Designing a nanobody against a DUF4313 protein from Mammaliicoccus sciuri

A lone tryptophan marks this site on the DUF4313 domain-containing protein of Mammaliicoccus sciuri. It sits on a strand, just after a loop that runs from greasy side chains into a pair of glutamates. The binder is a nanobody of 124 residues. All structures here are computed, and every change in binding is a prediction rather than a measurement.

Target sequence: MKVNYNNKTLKIDVELYLTGTTGIIAYDEDGEVYGQLTTNTVVPMLEEWITVDTNNYPSVDKALIEAGIIEQEPITYVHSGFCSYPMYSLTDEVCSIALESSE

Starting nanobody: QVQLQESGGGLVQAGGSLRLSCAASGRTDSIYAMGWFRQAPGKEREFVAAINWEGGSTYDADSVKGRFAISRDNAKNTVYLQMNSLKPEDTAVYYCAAFSRYYEGGRLVRQHYWGQGTQVTVSS

Structure prediction before any mutation:
Amino acid sequence: MKVNYNNKTLKIDVELYLTGTTGIIAYDEDGEVYGQLTTNTVVPMLEEWITVDTNNYPSVDKALIEAGIIEQEPITYVHSGFCSYPMYSLTDEVCSIALESSE
Amino acid sequence: QVQLQESGGGLVQAGGSLRLSCAASGRTDSIYAMGWFRQAPGKEREFVAAINWEGGSTYDADSVKGRFAISRDNAKNTVYLQMNSLKPEDTAVYYCAAFSRYYEGGRLVRQHYWGQGTQVTVSS
């Protein structure tokens, strides 16, 4: 999956971790890790819902929406420290891929 | 489908306690988690606490950690939110939510359900 962010084309990998959390890892064009676009403040039992790190990556949620990775409206917000992070549902296509690996 | 019935809200003085209840009925066998969310006037809906059906793991928002505790009664498909050391900042409408998923004809079906909300008001 590819996402345009900050004038770069990033390769996105959606991973369901063994702890039951879902993360989004971005890689640059050279294959180096760009960063984790999700925060550690996620609610782990809700694998289809991800908390986007809009604090470290301003407006990256808009890029993920445009790429068809997450749904258009945040479901809720998660507050940690002085930051507020939007929580989104994965799109049906991406959610099915992520959940199939946990069977 | 799933129906949620919340109860236990009300008016309480700062430092006091309340216990919210949420009973789930209907197709409850596909529920994998339940939780509590809240929304104060003029603010976004925020996560409060959740409990995983498998294993019973719980997760609390930082703003309520150590003061609120989520628990469940599997025999009744009911979750509780024990709220202690209440502050005026806890004033909000509290919503119960249930999260379900199952396979039907080889397709993933996922649904989430929300209660109508119960008002909690903490006076100073």

Numbering is sequential along each chain and follows no antibody scheme. In the starting model, CDR1 and CDR2 face the target loop from P44 to E48, CDR3 reaches target W49 and the helix bearing D92 and L99, and the framework lies along target I75 to H79. Each round makes mutations in the reference, the best nanobody so far, and is compared with it.

1. Does binding survive S57N and T58W intact? No, it is predicted to weaken. In CDR2, S57 only grazes target M45, and T58 has no stable partner. The variant cannot be placed reliably, so the contacts offer no explanation. The starting design remains the reference.

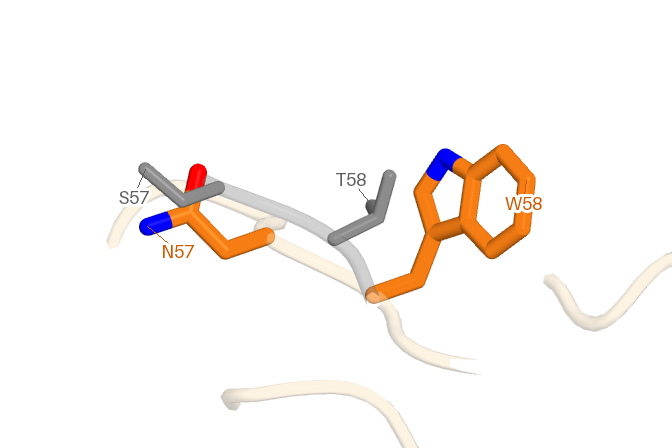
S57N and T58W, with old side chains gray and new ones orange; target residues, blue in these close-ups, are too distant to appear. Only one of the repeated predictions is pictured each time, with dashes for its possible hydrogen bonds; the discussion ignores those that don't recur across predictions.

2. How would N52L and L108Y change the interaction with the target? They would weaken it, the prediction says. N52 in CDR2 rests against target M45, and L108 in CDR3 against target C95 and L99. Both replacements look reasonable for greasy surfaces, but no dependable model of the complex emerges, and the pair is dropped.

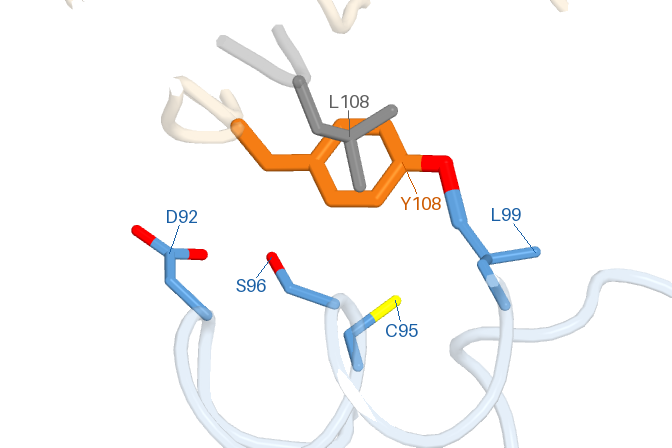
L108Y beside target D92, C95, S96 and L99.

3. Is the variant with S57N, Y59L and L108Y a gain, a loss or neutral for binding? A predicted gain, and it becomes the reference. The nanobody shifts: N57 meets target V43, CDR2 position 59 trades target P44 for M87 while keeping M45, and position 108 trades target C95 for S96 while keeping L99. Framework F47 gains target W49 and I75, and framework D62 hydrogen-bonds to target H79, while some other framework contacts with target I75 to Y77 go. The smaller leucine may allow this reseating, though no mutation is tested alone.

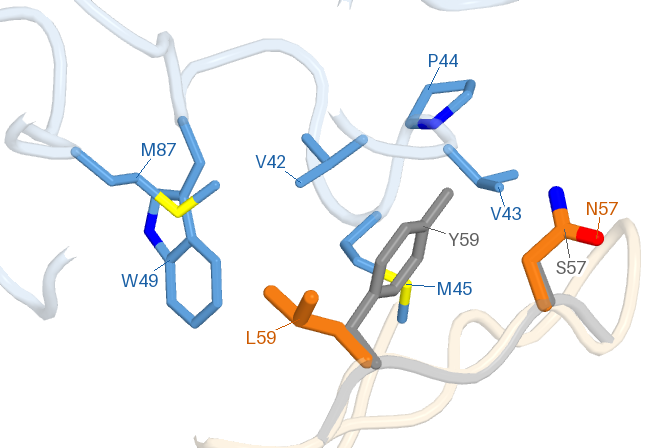
Y59L and S57N near target V43, P44, M45 and M87, with the old binder laid onto the new pose.

4. Can Y32R and N52L be regarded as beneficial for engaging the target? Yes, they are predicted to help, and both join the reference. In CDR1, Y32 lies against target L46 and hydrogen-bonds to target E48. Arginine keeps the L46 contact and forms salt bridges with both E47 and E48, a natural match for an acidic loop. L52 extends from target M45 to L46, and N57 gains a hydrogen bond to the backbone of target P44. N52L also appears in round 2, so its effect may depend on its company.

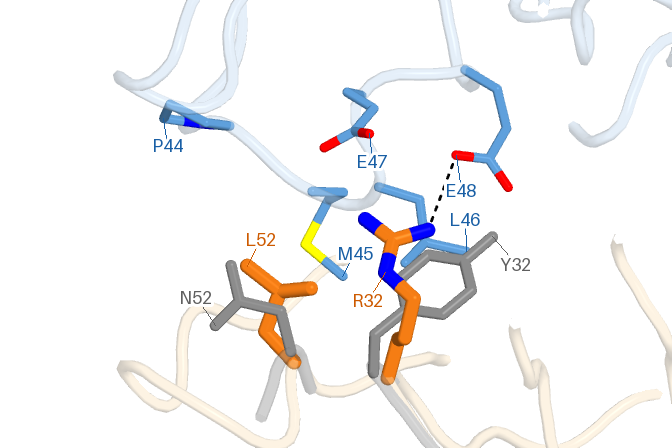
Y32R and N52L along target P44, M45, L46, E47 and E48.

5. Do F99K and Y108F strengthen or weaken the complex? They weaken it greatly in the prediction and are discarded. F99 in CDR3 covers target L46 and W49, while Y108 touches target L99. The variant has no trustworthy placement. A charged lysine on that hydrophobic patch seems a likelier culprit than the missing hydroxyl at 108.

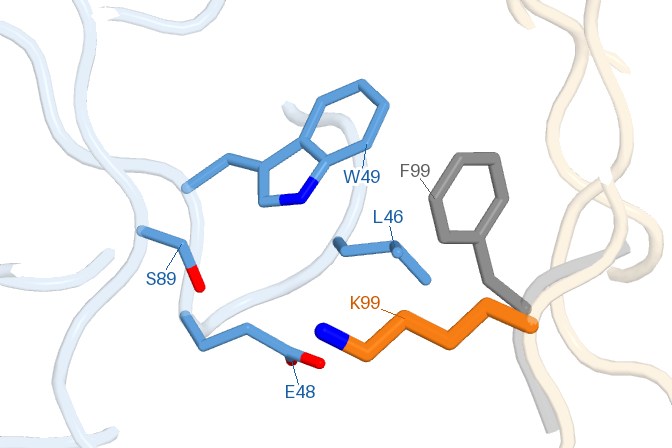
F99K near target L46, E48 and W49, with the variant laid onto the earlier design's pose.

6. What is the expected affinity change for L52W with N57D? A decrease, so the reference stands. W52 keeps target M45 but exchanges L46 for V43. D57 still touches target V43 but loses the hydrogen bond to the P44 backbone, plausibly because aspartate lacks asparagine's donor group. Farther off, the nanobody's R110 loses its hydrogen bonds to target S89 and L90, and its new contact with target C95 apparently does not compensate.

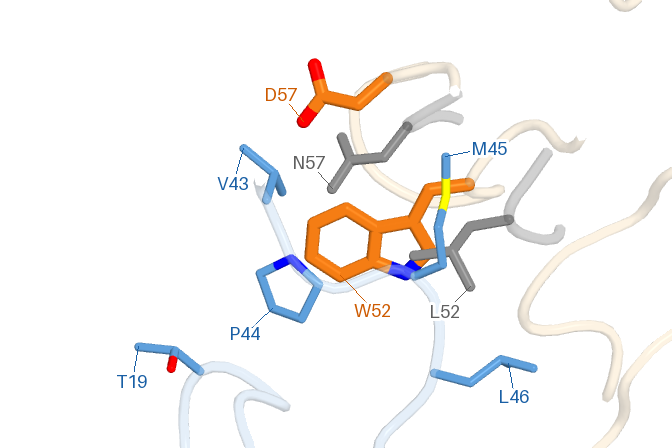
L52W and N57D beside target V43, P44, M45 and L46.

7. Does binding come through R32F and R107F intact? No, it is predicted to fall sharply, and neither is kept. In the reference, R32 pairs with target E47 and E48, and R107 in CDR3 with target E100. The variant's position is uncertain, but phenylalanine cannot form salt bridges, which probably matters on so acidic a surface.

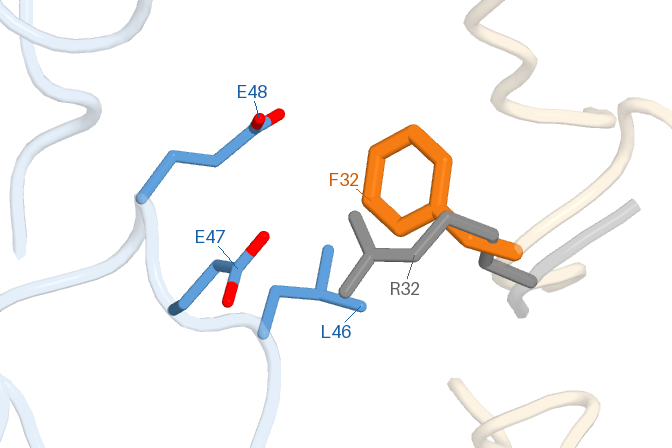
R32F facing target L46, E47 and E48.

8. How would I51V, N57D and L59W alter the interaction? They would be expected to weaken it badly, leaving the reference unchanged. I51 in CDR2 only brushes target M45, N57 bonds to the target P44 backbone, and L59 fits against target M45 and M87. No reliable complex results. Tryptophan may crowd the methionines, while aspartate again removes a hydrogen-bond donor.

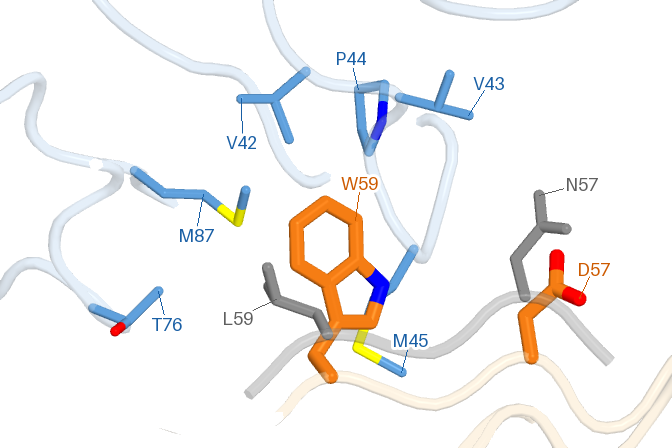
L59W and N57D near target V43, P44, M45 and M87.

9. Do A50D and R110K count as a gain, a loss or neutral? A large predicted loss, and they are set aside. In CDR2, A50 sits against target W49, whereas D50 touches target M45 instead, putting a charge on a greasy surface. In CDR3, K110 keeps arginine's links to target S89, L90 and D92 but loses the salt bridge to E48. The nanobody's N57 also lets go of target V43 and P44, and its L59 of target M87, suggesting that CDR2 is disturbed.

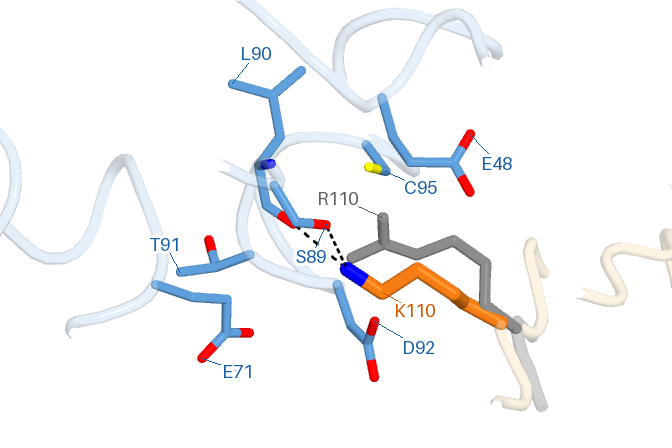
R110K among target E48, S89, L90 and D92.

10. Are A33V, N57L and L59V beneficial for engagement? No, they are predicted to be very detrimental and go no further. A33 in CDR1 touches target L46, where valine would need more room. L57 cannot supply asparagine's hydrogen bond to target P44, and V59 may fall short of target M45 and M87. These remain guesses, since the variant cannot be positioned with confidence.

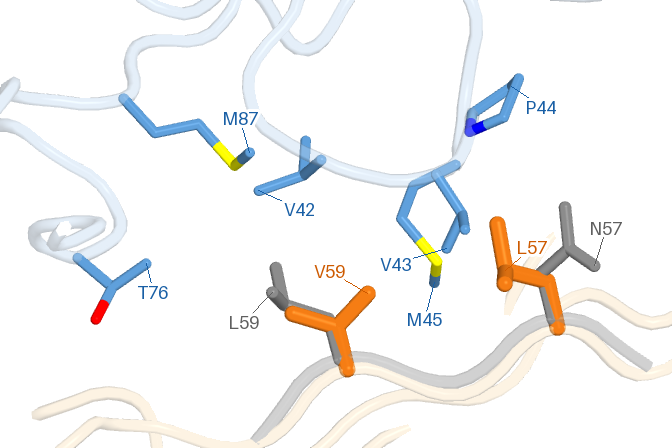
L59V and N57L near target V43, P44, M45 and M87, with the variant laid onto the earlier design's pose.

11. Do F99K, R101Y and R110N make the complex stronger or weaker? Far weaker, by prediction, so the reference holds. These CDR3 mutations remove the ring over target L46 and W49, the R101 salt bridge to target E47, and the R110 salt bridges to target E48 and D92. No credible pose is found, and any of these losses could be responsible.

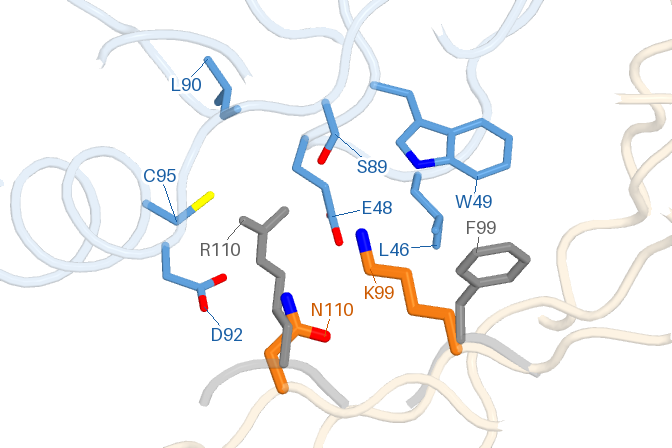
R110N and F99K near target L46, E48, W49 and D92, with the variant laid onto the earlier design's pose.

12. What affinity change is expected from I51W and R107H? A large decrease, and both are rejected. I51 skims target M45 and R107 pairs with target E100, but neither replacement holds a lasting contact. Histidine is shorter and mostly uncharged, which may explain the lost salt bridge. The tryptophan could also strain CDR2, though the contacts do not show this.

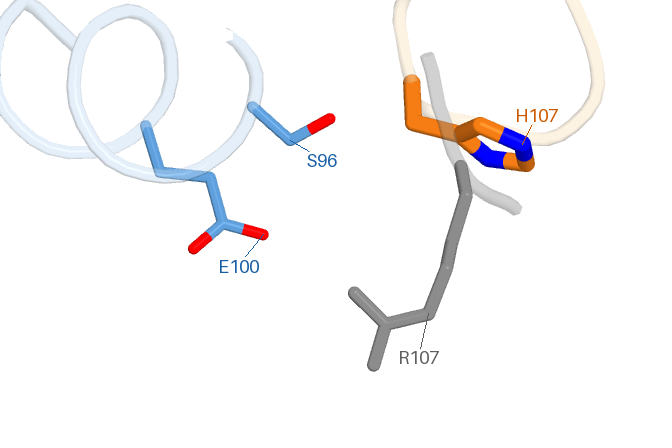
R107H near target S96 and E100.

13. Is binding still intact after R32Y and Y108L? No, it is predicted to weaken severely, so these reversions to the starting residues are dropped. Y32 keeps target L46 but replaces the salt bridges to E47 and E48 with a hydrogen bond to E48. L108 touches target L99 just as tyrosine does. The visible difference is at 32, which suggests that the charge matters without proving it.

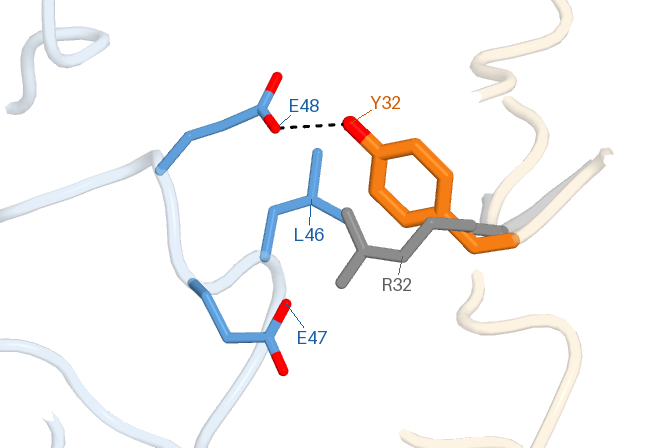
R32Y beside target L46, E47 and E48.

14. How would R32E and L59M affect the interaction? They would weaken it markedly in the model, and the reference stays. The nanobody binds in a different pose. Position 32 leaves target L46, E47 and E48 for V43, while position 59 keeps target M45 and swaps M87 for V42 and T76. Repulsion between the new glutamate and the target's pair is a plausible cause.

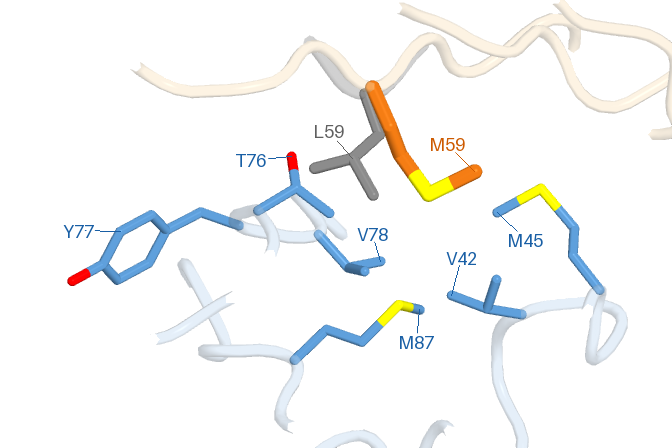
L59M near target V42, M45, T76 and M87, with the old binder laid onto the new pose.

15. Is R101F with R110F a gain, a loss or neutral? A heavy predicted loss, and it is not carried forward. The arginines form salt bridges with target E47, E48 and D92, and R110 also hydrogen-bonds to target S89 and the L90 backbone. The variant has no dependable pose, but aromatic side chains would presumably leave those polar groups without partners.

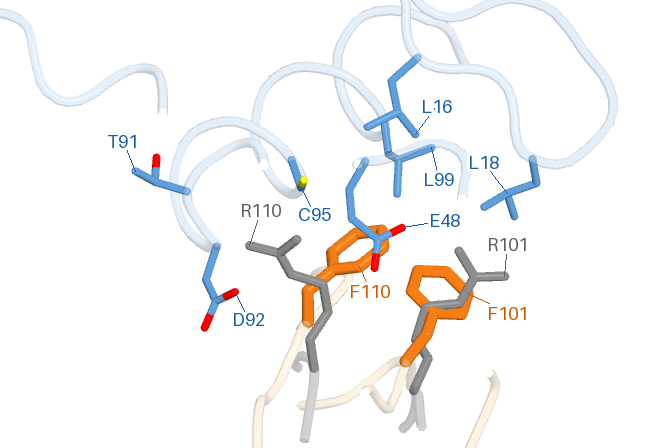
R110F and R101F near target E48, D92, C95 and L99.

16. Can L52M, N57H and R110K be considered beneficial? No, they are predicted to be detrimental, and none is retained. M52 preserves leucine's contacts with target M45 and L46. H57 touches target V43 and M45 but lacks the bond to the P44 backbone. K110 keeps the salt bridge to target D92 while losing that to E48 and the hydrogen bond to S89. As in round 9, lysine seems unable to bridge both acids as arginine's broad tip does.

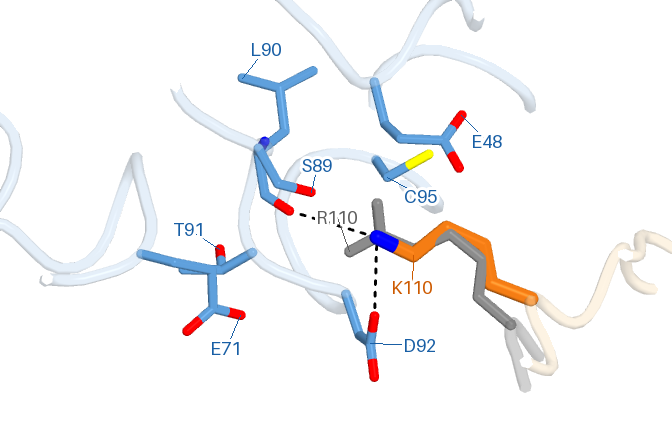
R110K near target E48, S89, L90 and D92.

17. Do A50D and L52I strengthen or weaken the complex? They are computed to weaken it greatly, so the reference is unchanged. A50 touches target W49, and L52 lies over target M45 and L46. No reliable placement emerges. This round and round 9 share A50D, hinting that a carboxylate is unwelcome here, although isoleucine's branching may also interfere.

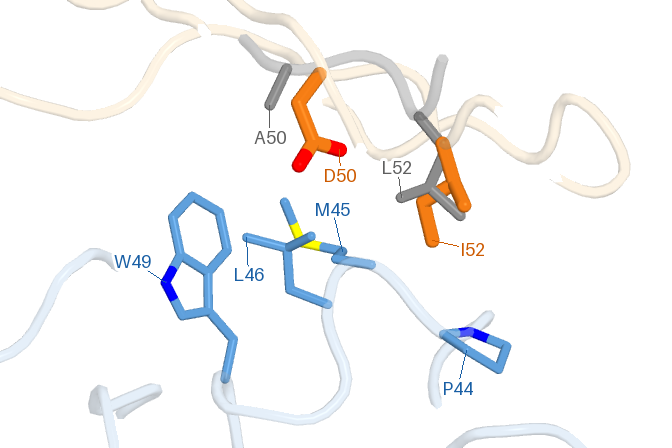
L52I and A50D beside target M45, L46 and W49.

18. What is the expected affinity change for L52Q with H112K? An increase, and this variant becomes the reference. Q52 keeps target M45 but gives up L46, and CDR3 position 112 has no stable contact before or after. The nanobody's A50 gains target M45 and its R101 gains target L99, while L59 loses target M45 and R110 its bonds to target S89 and L90. These contacts do not explain the gain. Added positive charge near an acidic target may contribute.

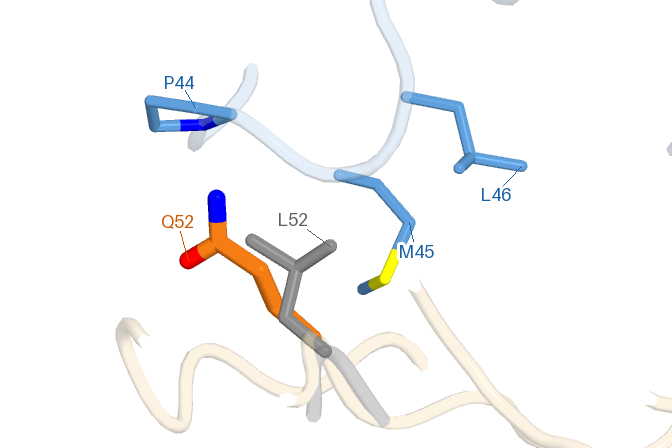
L52Q beside target P44, M45 and L46.

The best design overall comes from round 18 and carries Y32R, N52Q, S57N, Y59L, L108Y and H112K. It is predicted to bind far better than the start, with moderate confidence in its modelled interface.

Final nanobody: QVQLQESGGGLVQAGGSLRLSCAASGRTDSIRAMGWFRQAPGKEREFVAAIQWEGGNTLDADSVKGRFAISRDNAKNTVYLQMNSLKPEDTAVYYCAAFSRYYEGGRYVRQKYWGQGTQVTVSS

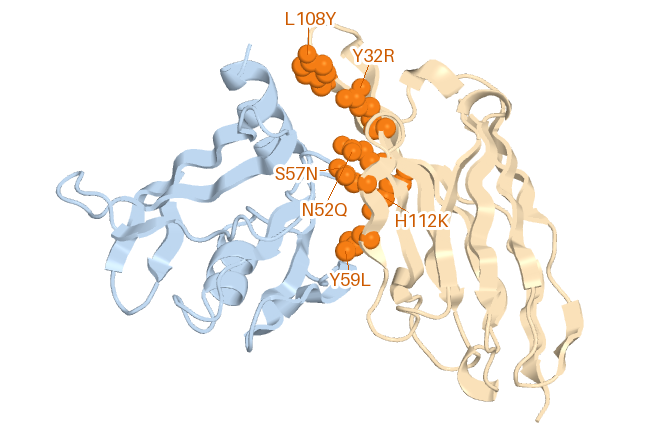
The whole final complex, with the target pale blue, the binder pale orange and side chains that differ from the start as orange spheres.

What does this target want from a binder? The predictions favor nonpolar cover for target M45, L46 and W49, supplied by aromatic F47 and F99 and small A33 and A50. They favor asparagine at binder position 57, bonding to the target P44 backbone, and leucine at 59 against target M87. Position 52 accepts leucine or glutamine beside target M45. In the final model, the binder's Y108 touches target L99 and hydrogen-bonds to E103, and its D62 hydrogen-bonds to target H79.

Around that core, the predictions favor positive charge, with R101 pairing with target E47 and R110 with target D92. Arginines at binder positions 32 and 107 also look worth keeping, although their earlier salt bridges are not among the final model's contacts. They disfavor charges at 50 or 99, acids at 32 or 57, tryptophan in the CDR2 positions tried, and replacement of these arginines. Because every round combines mutations, each preference for a single position is an inference.